A tyrosine on an accessible strand marked this site on the Miro domain of human mitochondrial Rho GTPase 1. A 65-residue minibinder lay alongside it, and variants were ranked step by step against the best design so far. All structures and binding effects described here were computed, and none was measured.

Target: RNVFRCNVIGVKNCGKSGVLQALLGRNLMRQKKIREDHKSYYAINTVYVYGQEKYLLLHDISESEFLTEAEIICDVVCLVYDVSNPKSFEYCARIFKQHFMDSRIPCLIVAAKSDLHEVKQEYSISPTDFCRKHKMPPPQAFTCNTADAPSKDIFVKLTTMAMY

Starting binder: MEKRVLVPLPILFQDKKGEPREMTFEFEVLESWVDKDGGFVEPDEEFEKQGNKFLKKLKEEKKKQ

Backbone model:
């Protein structure tokens, strides 16, 4: 297998589009035309795992009370919250518990906008403790709001999780 | 035997020059897998075969740069 599906889930404005569009260029501000004209919910990322070329197909899932089967079925799940938005993690936790907690689909929690001031999430436990409780990797910090190209580490991790 | 339908999806990719581009790829899925809200319910179990067709088209689109 060389193409893996990753559903990107999180509240509106949590940085999901930044994660998706970070694959398209080194700096989102320099990609002005694609942001204005683009209406795709999918992005493809080329990822190298153990020297092998793999492709991560990212699908932006709209915020909803419940996900459809088309929004649940994938090879790996990326749950995104905004470190500066105290209400954003609860959505990730609810969707995980509703649709993914008892599934075999691997999940990764991403702490987006990691360049901003981190606030306490309004949830019964911290994102770190949530990941520990559910035997997930700790939350992965992410930002595309710097002059340098965003780190690709989360895409390698997502692809590796989808493979195995 | 269930009918298969084509679901056209616009897909963002990075060309060889690093510029964002868009292509449309048609996924062939079972008609029963197209959900009531205009998406499709589940990916085809043969997604790996369509993945190879997808990769061929992606490489062709990247060469246009």
């Amino acid at each position: 297998r060389n193409v893996f599906r990753c559903n990107v889930i999180g509240v509106k404005n949590c940085g999901k589009s930044g994660v998706l569009q970070a694959l398209l260029g080194r700096n989102l501000m320099r990609q002005k035309k694609i942001r204005e004209d683009h209406k795709s919910y999918y992005a493809i990322n080329t990822v190298y795992v153990y020297g092998q070329e793999k492709y991560l197909l990212l699908h932006d899932i709209s915020e909803s009370e419940f996900l459809t089967e088309a929004e649940i079925i994938c090879d790996v799940v990326c749950l995104v919250y905004d470190v500066s938005n105290p209400k954003s993690f609860e959505y990730c936790a609810r969707i995980f518990k509703q649709h993914f907690m008892d599934s075999r689909i691997p999940c990764l929690i991403v702490a987006a906008k990691s360049d901003l001031h981190e606030v306490k999430q309004e949830y019964s436990i911290s994102p770190t403790d949530f990941c520990r409780k559910h035997k997930m990797p700790p939350p992965q910090a992410f930002t595309c709001n710097t002059a340098d190209a965003p780190s690709k580490d989360i895409f390698v991790k997502l692809t590796t999780m989808a493979m195995y | 035997m269930e009918k298969r339908v084509l679901v056209p999806l616009p897909i963002l990719f990075q060309d060889k020059k690093g510029e964002p581009r868009e292509m449309t790829f048609e996924f062939e899925v079972l008609e029963s897998w197209v959900d009531k809200d205009g998406g499709f319910v589940e990916p085809d179990e043969e997604f790996e075969k369509q993945g190879n067709k997808f990769l061929k088209k992606l490489k062709e689109e990247k060469k246009k740069q």

The tyrosine was target Y42. Binder L9 rested against it, while L12, on the same binder strand, formed backbone hydrogen bonds with target Y42 and I44. From the binder's helix, F47, F54, L55 and L58 covered a patch comprising target V3, R5, I44 and Y55, and a binder loop reached target T68 and E69.

## Step 1: L12P, V41I and L58Y

The prediction for L12P, V41I and L58Y was that binding went far down. Binder L12 had paired with the target strand, V41 had touched target E69, and L58 had covered target I44 and Y55. The variant could not be placed reliably. Proline lacks the amide hydrogen used in strand pairing, making L12P a plausible cause, although it was not tried alone.

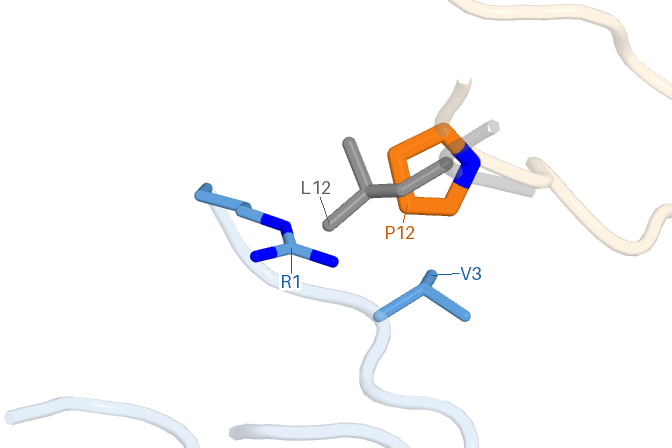
L12P near target R1 and V3, with the old binder laid onto the new pose, the old side chain gray, the new one orange and target residues blue. In every panel, a dashed line is a polar contact in that particular model; the text goes by what most predictions agree on, which may be fewer bonds.

## Step 2: E42L, F47Y and L55Y

Carrying E42L, F47Y and L55Y, the binder formed a weaker predicted interaction than the starting design. Binder E42 had only grazed target I73, whereas F47 had lain against target V3 and R5, and L55 against target V3 and Y55. The larger, more polar tyrosines may have fitted that patch poorly, but no dependable pose emerged to show it.

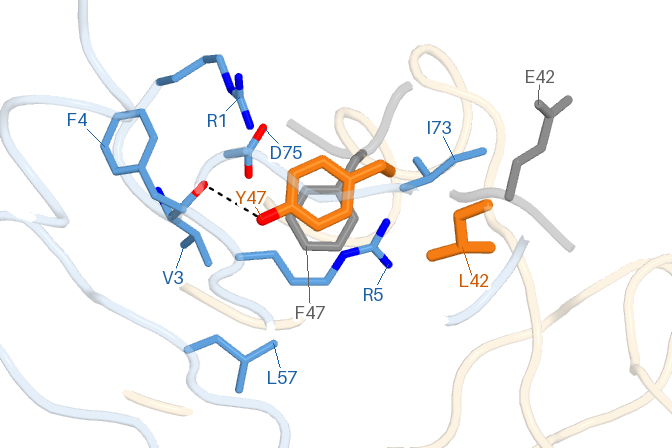
F47Y and E42L, with target V3, F4, R5, L57 and I73.

## Step 3: L9T and P20T

With L9T and P20T, recognition of the target was expected to continue about unaltered. Binder T9 still touched target Y42. On the second strand, T20 kept proline's contacts with target L24 and I34 and added a hydrogen bond to target Q31. Nonpolar contacts lost by binder I11 and L12 may have offset this, and the starting design stayed.

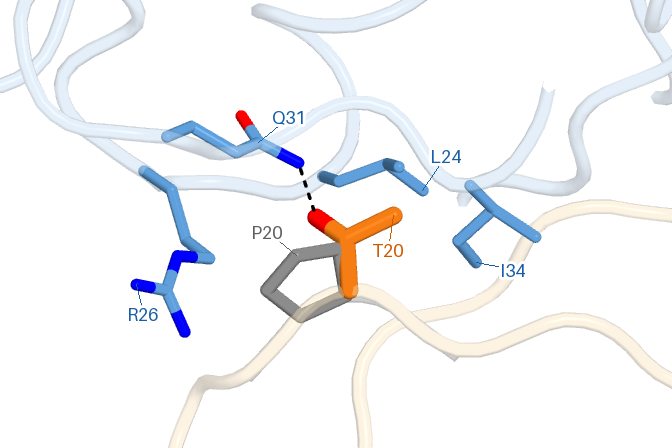
P20T among target L24, R26, Q31 and I34.

## Step 4: P43F

When P43F was modelled, it came out behind the best design so far. Binder P43, in the loop before the helix, had scarcely reached target R5 and I73, and the variant's placement was uncertain. With so little contact to lose, the cost perhaps came from giving up proline's rigidity or accommodating a large ring.

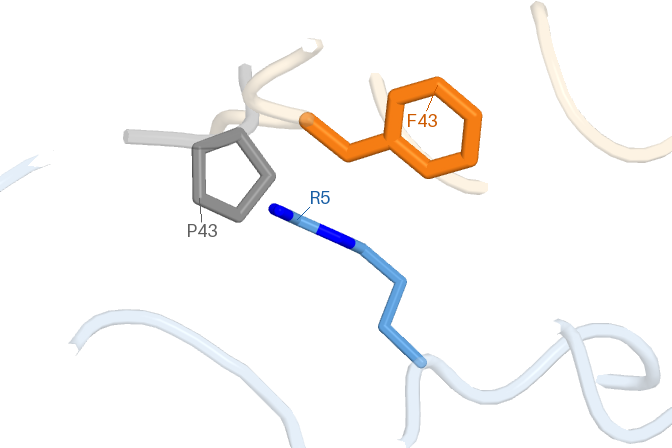
P43F near target R5, with the old binder laid onto the new pose.

## Step 5: F13Y, F54L and K62R

The binder was modified through F13Y, F54L and K62R, and its predicted affinity rose greatly. In the helix, F54 had touched target V3 and I44, whereas L54 touched I44 and L57. Binder position 13 remained at the fringe of target L24 and I44, as did position 62 near target T46. Leucine may have fitted the nonpolar patch better, but no mutation could be credited separately. All three were carried forward.

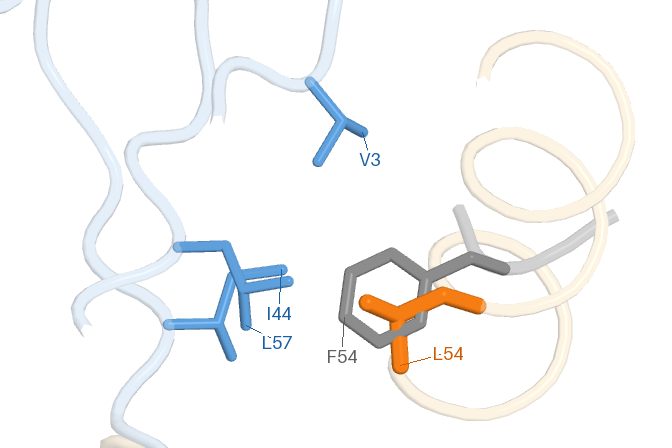
F54L beside target V3, I44 and L57.

## Step 6: F40P and L55V

For F40P with L55V, the computed call was that binding went up. Binder F40 had merely brushed target A70, while P40 settled against target Y42. The shorter V55 kept its contact with target Y55 but left V3, and binder R62 gained a hydrogen bond to target T46. A better seating of the loop or helix was a possible explanation, and both mutations were kept.

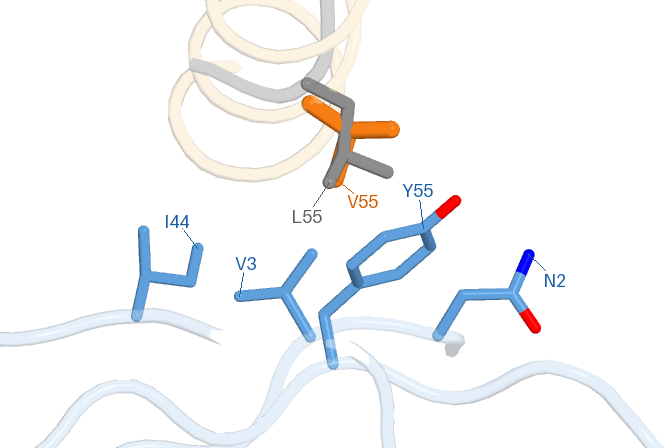
L55V with target N2, V3, I44 and Y55.

## Step 7: P40Y

Carrying P40Y, the binder formed a predicted interaction that roughly matched the best design so far. Binder Y40 leaned on target S40 instead of Y42, and binder P10 lost its backbone hydrogen bond to S40 while gaining contact with target K39. The contact between position 40 and target Y42 thus appeared replaceable. P40 stayed.

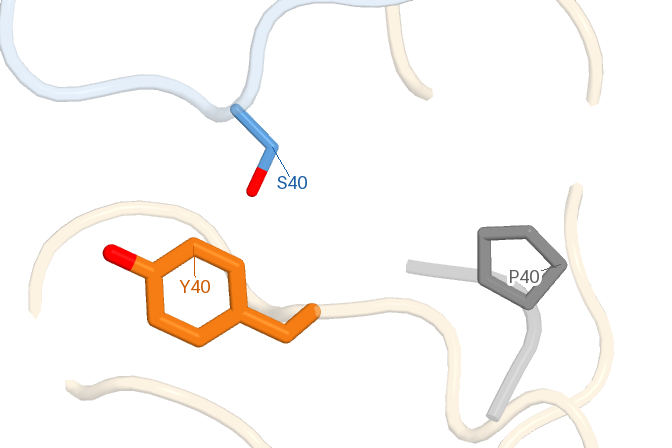
P40Y near target S40, with the old binder laid onto the new pose.

## Step 8: L9F, L12Y and F47Q

With L9F, L12Y and F47Q, modelled recognition was essentially unchanged. Binder F9 stayed on target Y42. Y12 exchanged leucine's side-chain neighbours for target I34 and Y41, yet preserved the backbone bonds to target Y42 and I44. Q47 gave up packing against target V3 and L57 but hydrogen-bonded to target R5. These exchanges may have balanced out, and none was adopted.

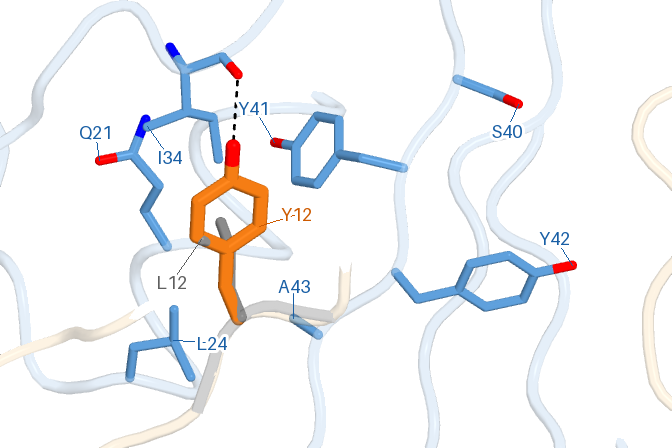
L12Y among target L24, I34, S40, Y41, Y42 and A43.

## Step 9: E42L

Modelled alone, E42L came out ahead of the best design so far and was kept. This loop position made a backbone hydrogen bond to target R5 both before and after. Elsewhere, binder F47 gained contact with target F4 and V55 with target V3, while binder W33 left target E69 and I73. The benefit may therefore have been indirect, through the seating of the helix. It also cast suspicion on the tyrosines of step 2, although the background differed.

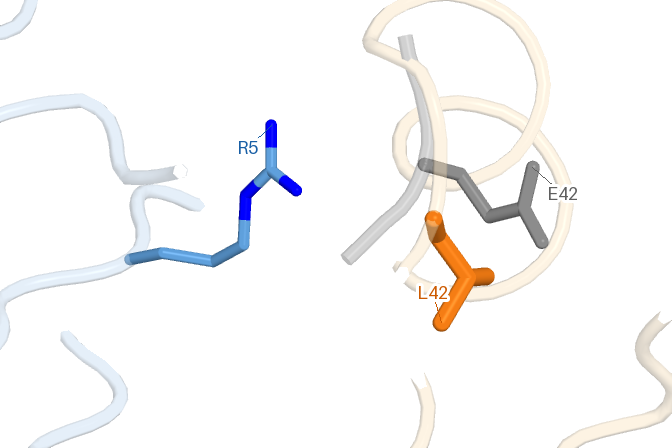
E42L beside target R5.

## Step 10: D37K

The next mutation was D37K, and predicted affinity rose. Binder D37 had held a negative charge close to target E71. K37 formed a salt bridge with that glutamate and lay against target T68, while binder D35 gained a hydrogen bond to the backbone of target A70. Turning repulsion into attraction was the likely reason, and K37 was carried forward.

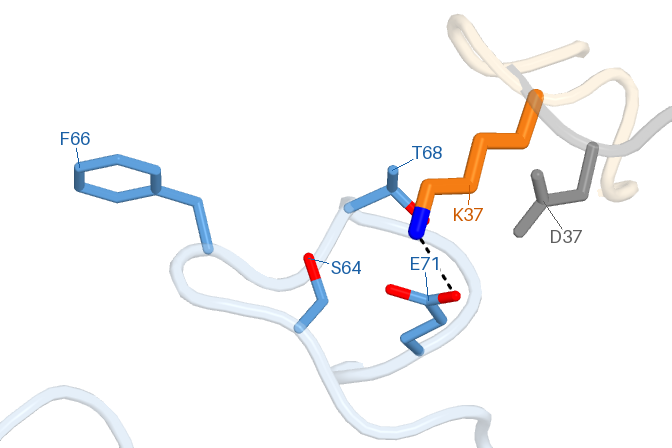
D37K with target S64, F66, T68 and E71.

## Step 11: P10M and E22S

The prediction for P10M with E22S was that binding stayed about flat. Binder M10 touched target H38 in place of proline's packing and backbone bond with target S40. E22 had by now only skimmed target H38, K39 and S40, and S22 made no lasting contact. This target loop seemed to accept different arrangements, and neither mutation was retained.

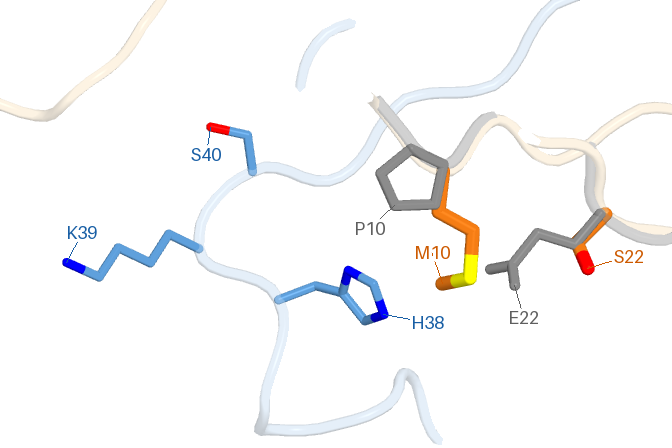
P10M and E22S near target H38, K39 and S40.

## Step 12: D44Y

Carrying D44Y, the binder was predicted to hold the target about as well as the best design so far. At the start of the helix, D44 had formed a salt bridge with target R5 but sat near the like charge of target D75. Y44 instead lay against target I73, C74 and D75, hydrogen-bonding to the C74 backbone. New packing and relief of repulsion may have paid for the lost bridge. D44 remained.

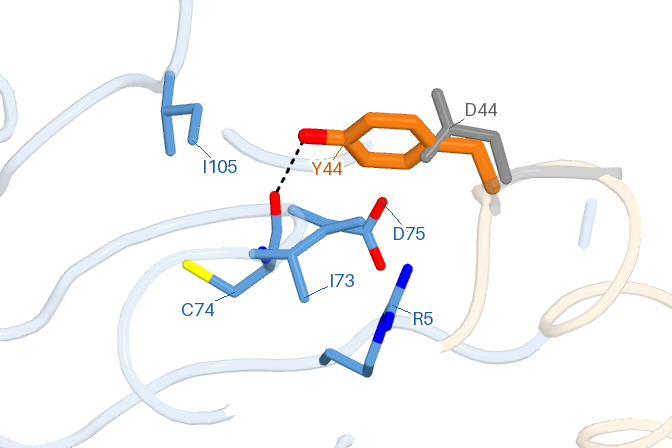
D44Y with target R5, I73, C74 and D75.

## Step 13: I11F

With I11F, recognition was expected to continue much as before. Binder I11 had contacted target Y42, A43, I44 and L57, and F11 kept only Y42 and L57. Its neighbours shifted too, with P10 leaving target S40 and L12 reaching target I34 and Y41. The ring was apparently accommodated without benefit, so I11 stayed.

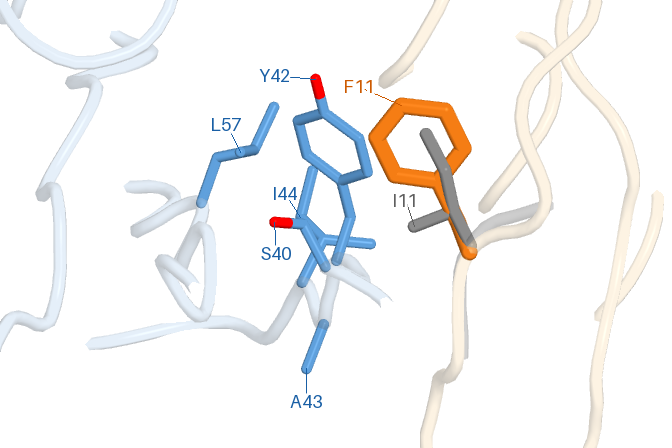
I11F among target S40, Y42, A43, I44 and L57.

## Step 14: Q14V

When Q14V was modelled, it came out about level with the best design so far. Binder Q14 had hydrogen-bonded to target N45 and the backbone of target L24, whereas V14 kept only the packing against L24. Those bonds may have been worth little, as often happens when water can replace them. The mutation was not kept.

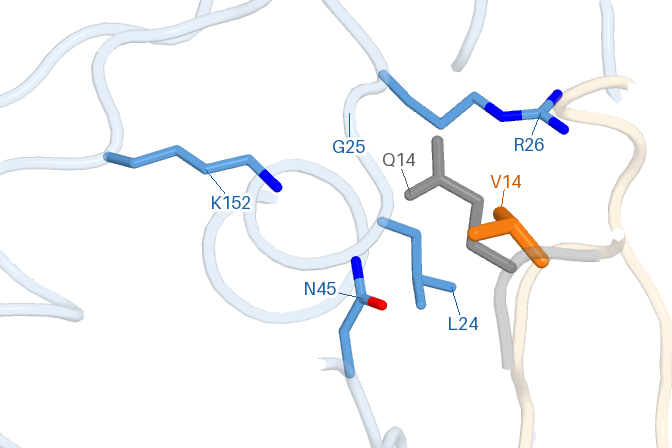
Q14V with target L24, G25, R26 and N45.

## Step 15: L9I

The binder was modified through L9I, and its computed affinity held steady. Isoleucine rested on target Y42 just as leucine had. Threonine and phenylalanine had also kept this contact, suggesting that it demanded no exact shape. L9 was retained.

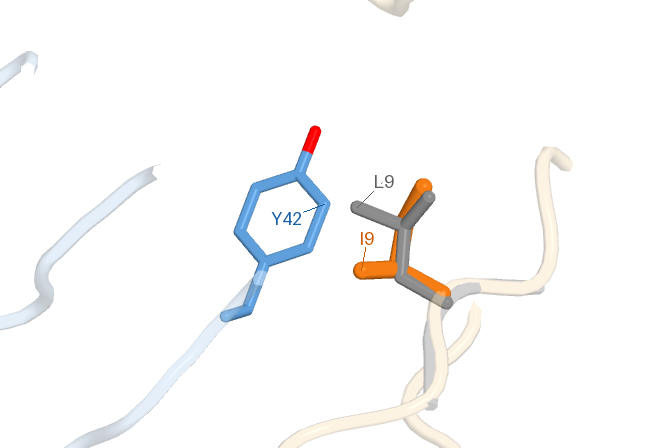
L9I beside target Y42.

## Step 16: D44E

For D44E, the computed call was that binding stayed roughly flat. The longer binder side chain moved its salt bridge from target R5 to R1 and no longer sat close to target D75. Binder E19 meanwhile lost its bridge to target R30. The changes plausibly cancelled, and D44 stayed.

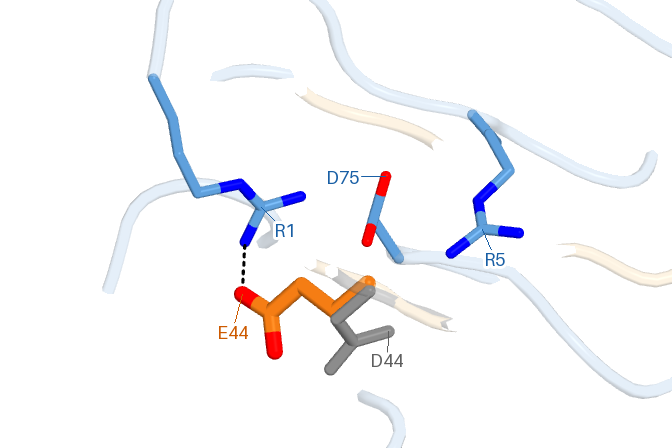
D44E with target R1, R5 and D75.

## What this target wanted

The best design overall was that of step 10. It carried F13Y, D37K, F40P, E42L, F54L, L55V and K62R, had a confidently modelled interface, and ranked far above the start in predicted binding.

Final binder: MEKRVLVPLPILYQDKKGEPREMTFEFEVLESWVDKKGGPVLPDEEFEKQGNKLVKKLKEERKKQ

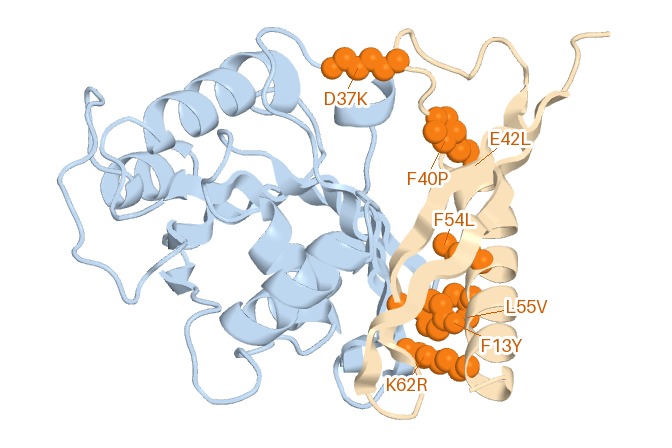
The whole final complex, with the target pale blue, the binder pale orange and side chains that differ from the start as orange spheres.

The predictions favored a binder strand whose position 12 could pair its backbone with target Y42 and I44, as both leucine and tyrosine did. Beside it, binder position 11 accepted either nonpolar side chain tried against target Y42 and L57, and position 9 tolerated several shapes.

On the binder's helix, the favored set was F47 with aliphatic L54, V55 and L58, covering target V3, I44, Y55 and L57, with R62 hydrogen-bonding to target N45 and T46. In the binder's loop, the clearest individual preferences were a positive charge at 37, facing target E71, and leucine over glutamate at 42. Alternatives at binder positions 14 and 44 rearranged contacts without predicted gain.

The predictions argued against an acid at binder position 37 and against replacing P43 with phenylalanine. Less certainly, because these mutations came in groups, they also discouraged proline at binder position 12 and tyrosine at 47, 55 or 58.